Side-chain chemistry at a nanobody interface with a Pedobacter LuxR-type protein

This site on an HTH luxR-type domain-containing protein from Pedobacter poses a mixed chemical problem. Its strands and helices expose aromatic and aliphatic side chains beside charged ones, so a binder must cover nonpolar surface while compensating any polar group that it shields from water.

Target sequence: MNEPGFQLSYFTRLKLSASEEWRWYSSSLKILARDAQNNVSHVLIYSFPMQLDANVKRKLERLQADQLFMLRHADRFDTLTSREREILQHQASGKTAQESADALFISEQTVKTHRKNIRAKLDSPSLPVLFQFARAFDLV

Starting nanobody: EVQLVESGGGLVQAGESLRLSCAASGSLLTALDVGWYRQPPGKQREGVAAIAFFVGAEYAESVKGRFAISKANAKNTVYLQMNSLRPEDTAVYYCKVITLNGNYWGQGTQVTVSS

Backbone model:
Amino acid sequence: MNEPGFQLSYFTRLKLSASEEWRWYSSSLKILARDAQNNVSHVLIYSFPMQLDANVKRKLERLQADQLFMLRHADRFDTLTSREREILQHQASGKTAQESADALFISEQTVKTHRKNIRAKLDSPSLPVLFQFARAFDLV
Amino acid sequence: EVQLVESGGGLVQAGESLRLSCAASGSLLTALDVGWYRQPPGKQREGVAAIAFFVGAEYAESVKGRFAISKANAKNTVYLQMNSLRPEDTAVYYCKVITLNGNYWGQGTQVTVSS
Repeated sequence: MNEPGFQLSYFTRLKLSASEEWRWYSSSLKILARDAQNNVSHVLIYSFPMQLDANVKRKLERLQADQLFMLRHADRFDTLTSREREILQHQASGKTAQESADALFISEQTVKTHRKNIRAKLDSPSLPVLFQFARAFDLV
Repeated sequence: EVQLVESGGGLVQAGESLRLSCAASGSLLTALDVGWYRQPPGKQREGVAAIAFFVGAEYAESVKGRFAISKANAKNTVYLQMNSLRPEDTAVYYCKVITLNGNYWGQGTQVTVSS
């Protein structure tokens, strides 16, 4: 019995011929099979053209940037525990360490320790990059 | 498993060029992202250049116009052409490859740019 494989959804721009304009597509990659060493052997990629106006174009560009960020930082983000993700969500939502501590029924010092561990796991990001983690991985 | 070996680093004078190579032990044809990162002395590792399969090449602002990333699938190799080198480009340079099977880092190659 084949289990459903990993699926990656993304937005890309394609030009179907030299005479055509660049066009946005919504695409998905699905793993269909793995070999005996558990390496990916077959994938399915399917794409659908999208209607585009200026507002939608800006939104797609932001979503593509978040998808690139997720792709490049997933290994770091995956090291966060569930508690660390909750604390990151609180911080990105504007809670103080005390407010986060109250919401989670732990001490403020424990929250500060978690915040330090989060920064270490995410390679000591600047505050804007820390919030980008929260946004791109849908914590906020 | 994919092993990555960087080469082409060394000591050069400001204004000179270097070409870094990152040889992969397996195919890069299905890599989702290939990139170069660097760690300057006493600083954190930072992104330099990368190619994701669904976008083109992207560069850090500090290297745009001077550096060029490329991928040669037939050779399973990623390149970084570094032109007009400056002392602030001094760092250990690392190759990173993201695949559907995992993420892989090279061991790094030292680049030192003297004035």

All structures and binding changes here come from a model's prediction and assessment of each interface, not from measurement. Numbering is sequential along each chain and follows no antibody scheme. Each mutant is made from, and compared with, the running best, initially the starting nanobody.

1. D33N, I51Q, F53I and F54W alter CDR1 and CDR2. The binder's Asp33 forms a salt bridge with target Arg72, which Ile51 grazes; its Phe53 lies against target Leu8 and Tyr10, and its Phe54 against Tyr10, Gln64, Gln67 and Leu68. The mutant ranks far lower. No reliable pose emerges, and no single substitution can be blamed.

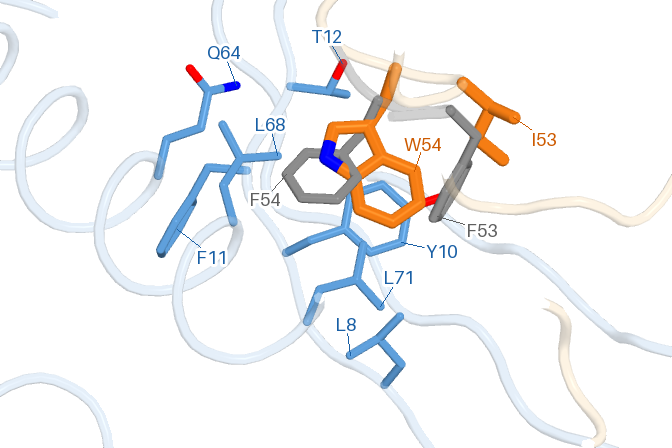
F54W and F53I overlaid on the earlier pose, with old side chains gray, new ones orange and target residues, including Leu8, Tyr10 and Leu68, blue. Dashes in these pictures mark polar contacts in a single prediction; a bond that most other predictions lack is treated as absent in the text.

2. E58I removes a salt bridge to target Arg72, and L100G removes a side chain nestled among target Phe6, Leu29, Ile31 and Val40. Binding is predicted to be severely impaired. The model cannot place the binder with confidence, plausibly because charge pairing and nonpolar burial both suffer.

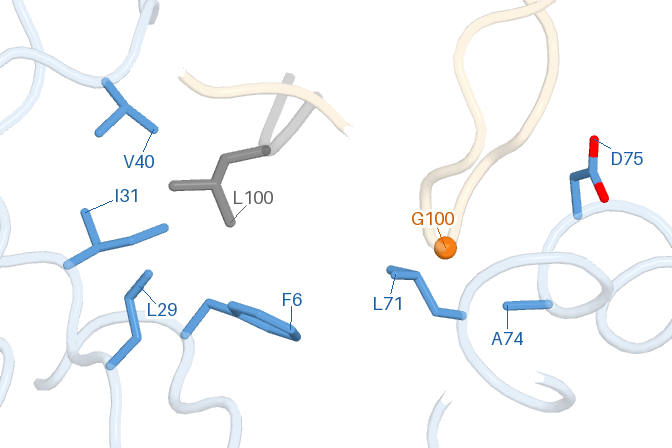
L100G overlaid on the earlier pose, near target Phe6, Leu29, Ile31 and Val40.

3. A52D, F53L, V55G and A57T all fall in CDR2. The binder's Ala52 skims target Leu68 and Arg72, its Phe53 covers Leu8 and Tyr10, its Val55 meets Gln64 and Leu68, and its Ala57 lacks a steady partner. By the model, this mutant is far less likely to bind. Its placement is uncertain, though reduced hydrophobic cover may contribute.

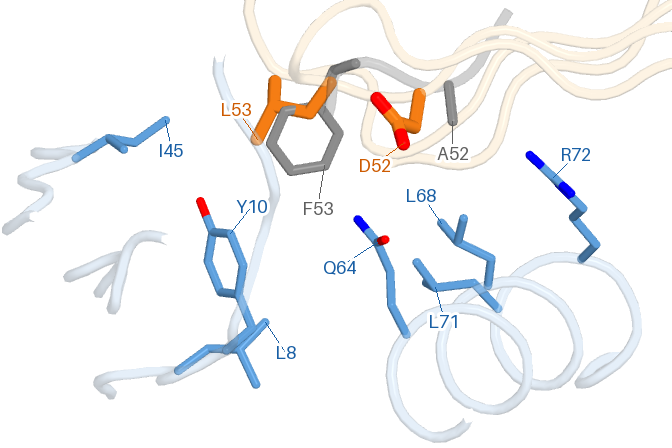
F53L and A52D with target Leu8, Tyr10, Leu68 and Arg72.

4. A50F, F53I, I98L and N103I change, respectively, a marginal contact with target Arg72, the ring on Leu8 and Tyr10, packing against Leu71 and Arg72, and a hydrogen bond to Asp75. The modelled interaction gets much weaker, leaving no dependable structure to explain why.

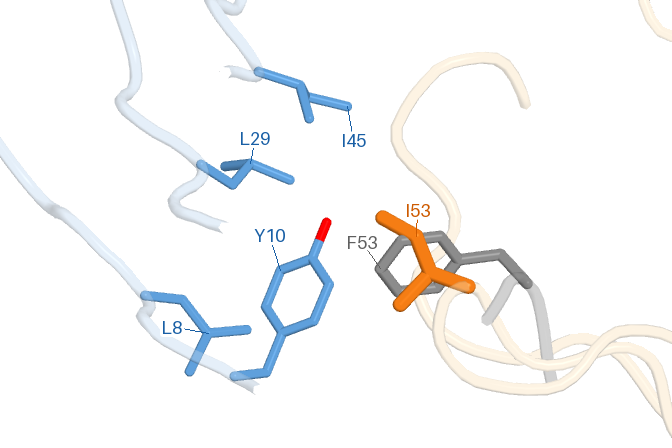
F53I beside target Leu8, Tyr10, Leu29 and Ile45.

5. L32F, A50Y, F53M and V55H replace residues that touch, in turn, target Leu71, Arg72 (lightly), Leu8 with Tyr10, and Gln64 with Leu68. This mutant ranks lower. The binder's Phe32 shifts to target Leu8 and Leu29, its Tyr50 meets Arg72 and its His55 hydrogen-bonds to Gln64, but its Met53 scarcely reaches Tyr10. Lost aromatic packing may outweigh the additions.

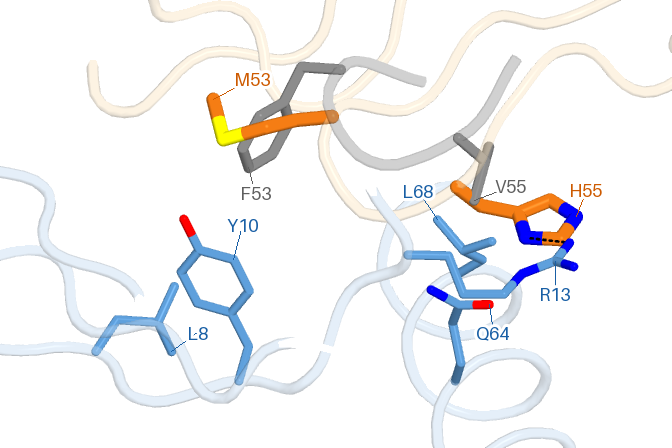
V55H and F53M with target Leu8, Tyr10, Gln64 and Leu68.

6. K96R, L100I, N101D and N103R remodel CDR3. The binder's Lys96 and Asn103 engage target Asp75, its Leu100 covers the patch around Phe6, and its Asn101 hydrogen-bonds to Arg34, Asn39 and Val40. The modelled interaction gets stronger, and all four substitutions enter the running best. Binder Asp101 now forms a salt bridge with target Arg34, Ile100 retains target Phe6 and Ile31, and Arg96 and Arg103 hydrogen-bond to the target backbone at Arg72 and Leu71. The new polar pairings may explain the gain, although none is tested alone.

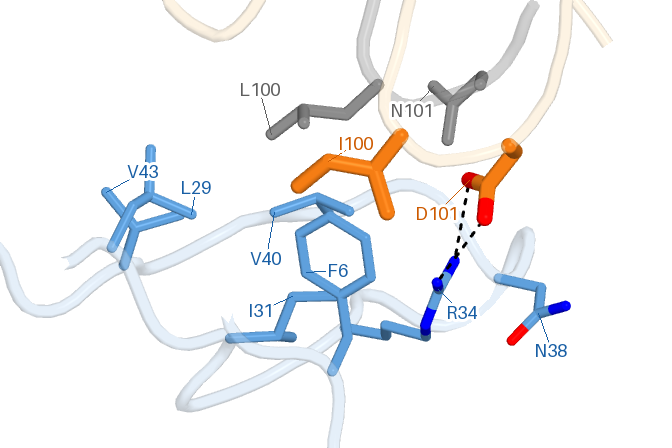
L100I and N101D with target Phe6, Ile31 and Arg34.

7. I51F and F54Y alter residues beside target Arg72 and Tyr10, D101R reverses the charge facing Arg34, and R103I replaces the donor to the Leu71 backbone. Predicted binding falls sharply. No trustworthy pose remains, but repulsion from target Arg34 is one reasonable suspect.

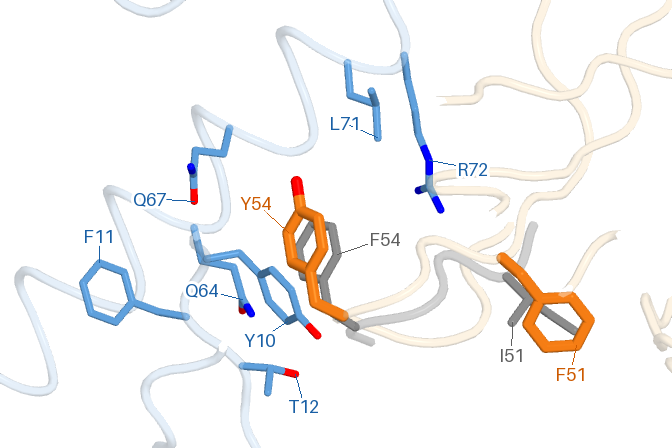
F54Y and I51F with target Tyr10, Gln67 and Arg72.

8. V55G removes the side chain against target Gln64 and Leu68, while R103N reverts the arginine bonded to the Leu71 backbone. The mutant ranks lower. Binder Asn103 regains its hydrogen bond to target Asp75, and Gly55 hardly reaches target Gln64. Either the lost packing or the lost backbone bond could be responsible.

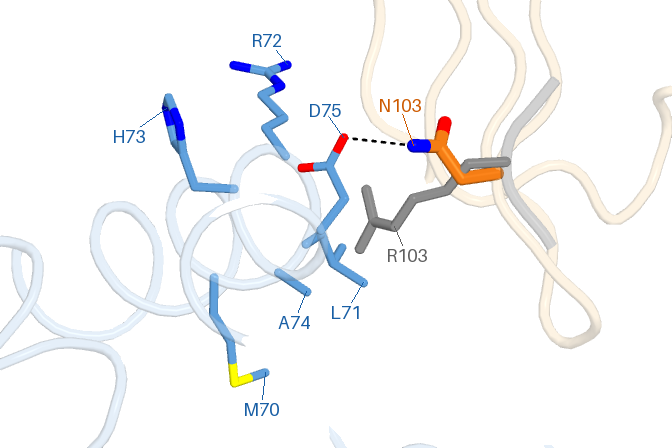
R103N near target Leu71, Arg72 and Asp75.

9. D33A and E58R replace both acids paired with target Arg72, while F54Q and I100G replace hydrophobic groups on Tyr10 and Phe6. Binding becomes far less likely, by the model. No pose is credible, perhaps because several anchoring points disappear together.

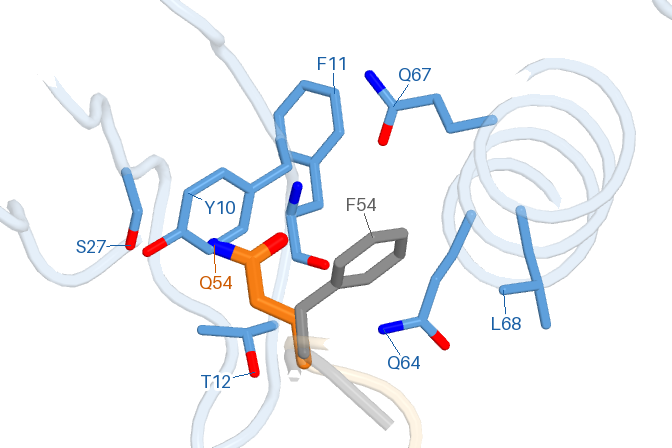
F54Q overlaid on the earlier pose, near target Tyr10, Gln64 and Leu68.

10. A50S changes a residue at the fringe of target Arg72, and F53R replaces the ring now covering target Leu8, Tyr10 and Leu29. The modelled interaction gets weaker. Binder Ser50 gains a hydrogen bond to target Arg72, while Arg53 keeps target Tyr10 and Leu29 but loses Leu8. A charged group probably suits this nonpolar surface poorly.

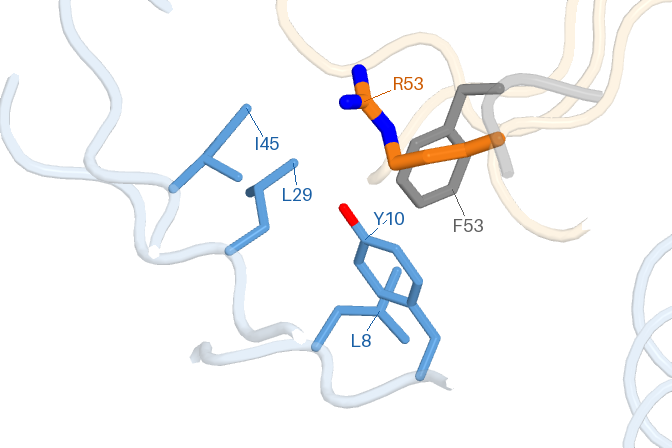
F53R with target Leu8, Tyr10 and Leu29.

11. T30K and L32T alter contacts with target Val43, Leu8 and Leu71, and F53I and F54Y alter both rings on Tyr10. The result ranks far lower and has no convincing pose. Added polarity and altered shape may both disturb the packing.

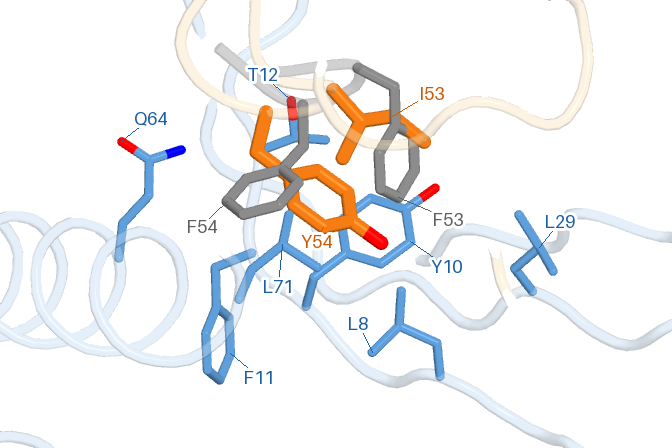
F54Y and F53I overlaid on the earlier pose, near target Leu8, Tyr10 and Leu71.

12. L32I and F53V reshape two residues on target Leu8, I100T changes the contact with Phe6 and Ile31, and D101G removes the partner of Arg34. Together they are predicted to impair binding greatly. The geometry is unresolved, but smaller side chains and a missing salt bridge are plausible causes.

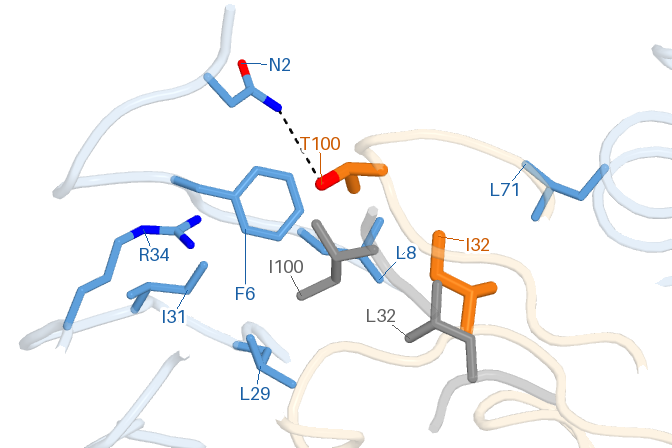
I100T and L32I with target Phe6, Leu8, Ile31 and Leu71.

13. L29Q changes a binder residue without a steady contact, and F54W enlarges the ring lying between target Tyr10 and the helix bearing Gln67. The mutant ranks higher and becomes the running best. Binder Trp54 gives up target Gln64 but adds Leu8 and Leu71, keeping a backbone hydrogen bond to Thr12. Since binder Gln29 remains unengaged, the broader indole is the likelier cause, which suggests that mutant 1 suffers from its other substitutions or its different background.

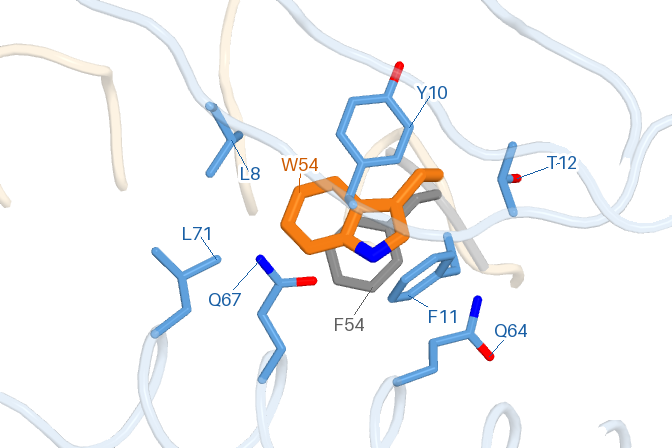
F54W with target Leu8, Tyr10, Thr12 and Leu71.

14. T30I changes a residue on target Val40 and Val43, I51E one grazing Arg72, E58D an acid paired with Arg72, and T99D one without a steady partner. Predicted binding improves, and all four are carried forward. Binder Ile30 rests on target Leu29, Asp58 keeps the salt bridge, and binder Gln29 now hydrogen-bonds to target Asn39 and the Val40 backbone. The binder's Glu51 and Asp99 add no contacts, so the gain may come from a reseated CDR1.

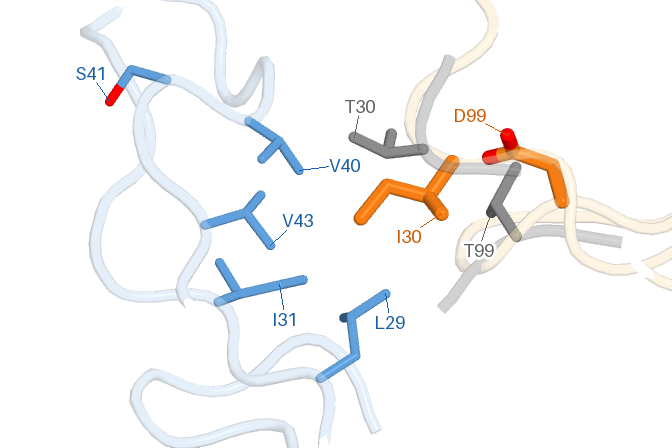
T30I and T99D with target Leu29, Val40 and Val43.

15. E51G and D58Y remove two acids, the first just brushing target Arg72 and the second forming a salt bridge with it. The modelled interaction gets far weaker. Binder Gly51 stays marginal and Tyr58 finds no steady partner. Earlier designs manage without an acid at position 51, so the broken salt bridge is the likelier cause.

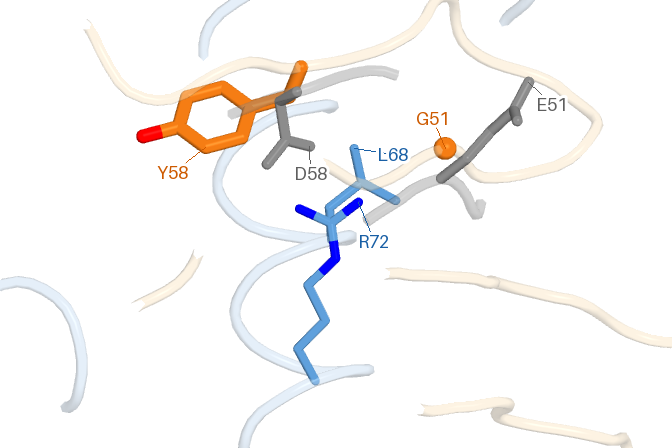
D58Y and E51G near target Leu68 and Arg72.

The best design overall is mutant 14, which also carries the substitutions of mutants 6 and 13. It ranks far higher than the start, and its interface is predicted with confidence.

Final sequence: EVQLVESGGGLVQAGESLRLSCAASGSLQIALDVGWYRQPPGKQREGVAAEAFWVGADYAESVKGRFAISKANAKNTVYLQMNSLRPEDTAVYYCRVIDIDGRYWGQGTQVTVSS

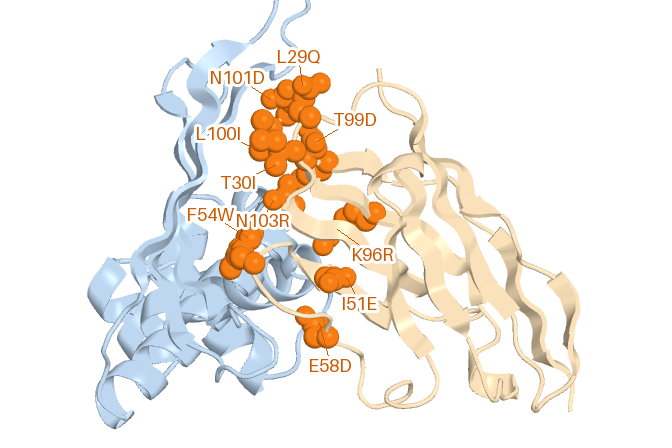
The final complex, with the target pale blue, the binder pale orange and side chains that differ from the start as orange spheres.

Because every mutant combines substitutions, preferences at single positions remain inferences. The predictions favor a nonpolar core, with binder Phe53 on target Leu8, Tyr10 and Leu29, and binder Trp54 spanning strand and helix. Aliphatic side chains surround it: the binder's Ile30 on target Leu29, its Leu32 and Ile98 on Leu71, its Val55 on Leu68, and its Ile100 on Phe6 and Ile31.

Around this core, they favor acids at binder positions 33 and 58 for target Arg72 and at 101 for target Arg34, with the binder's Gln29, Arg96 and Arg103 hydrogen-bonding to the target backbone. They disfavor replacing the binder's Phe53, putting glycine at 55 or 100, and removing or reversing the acids that face the target's arginines.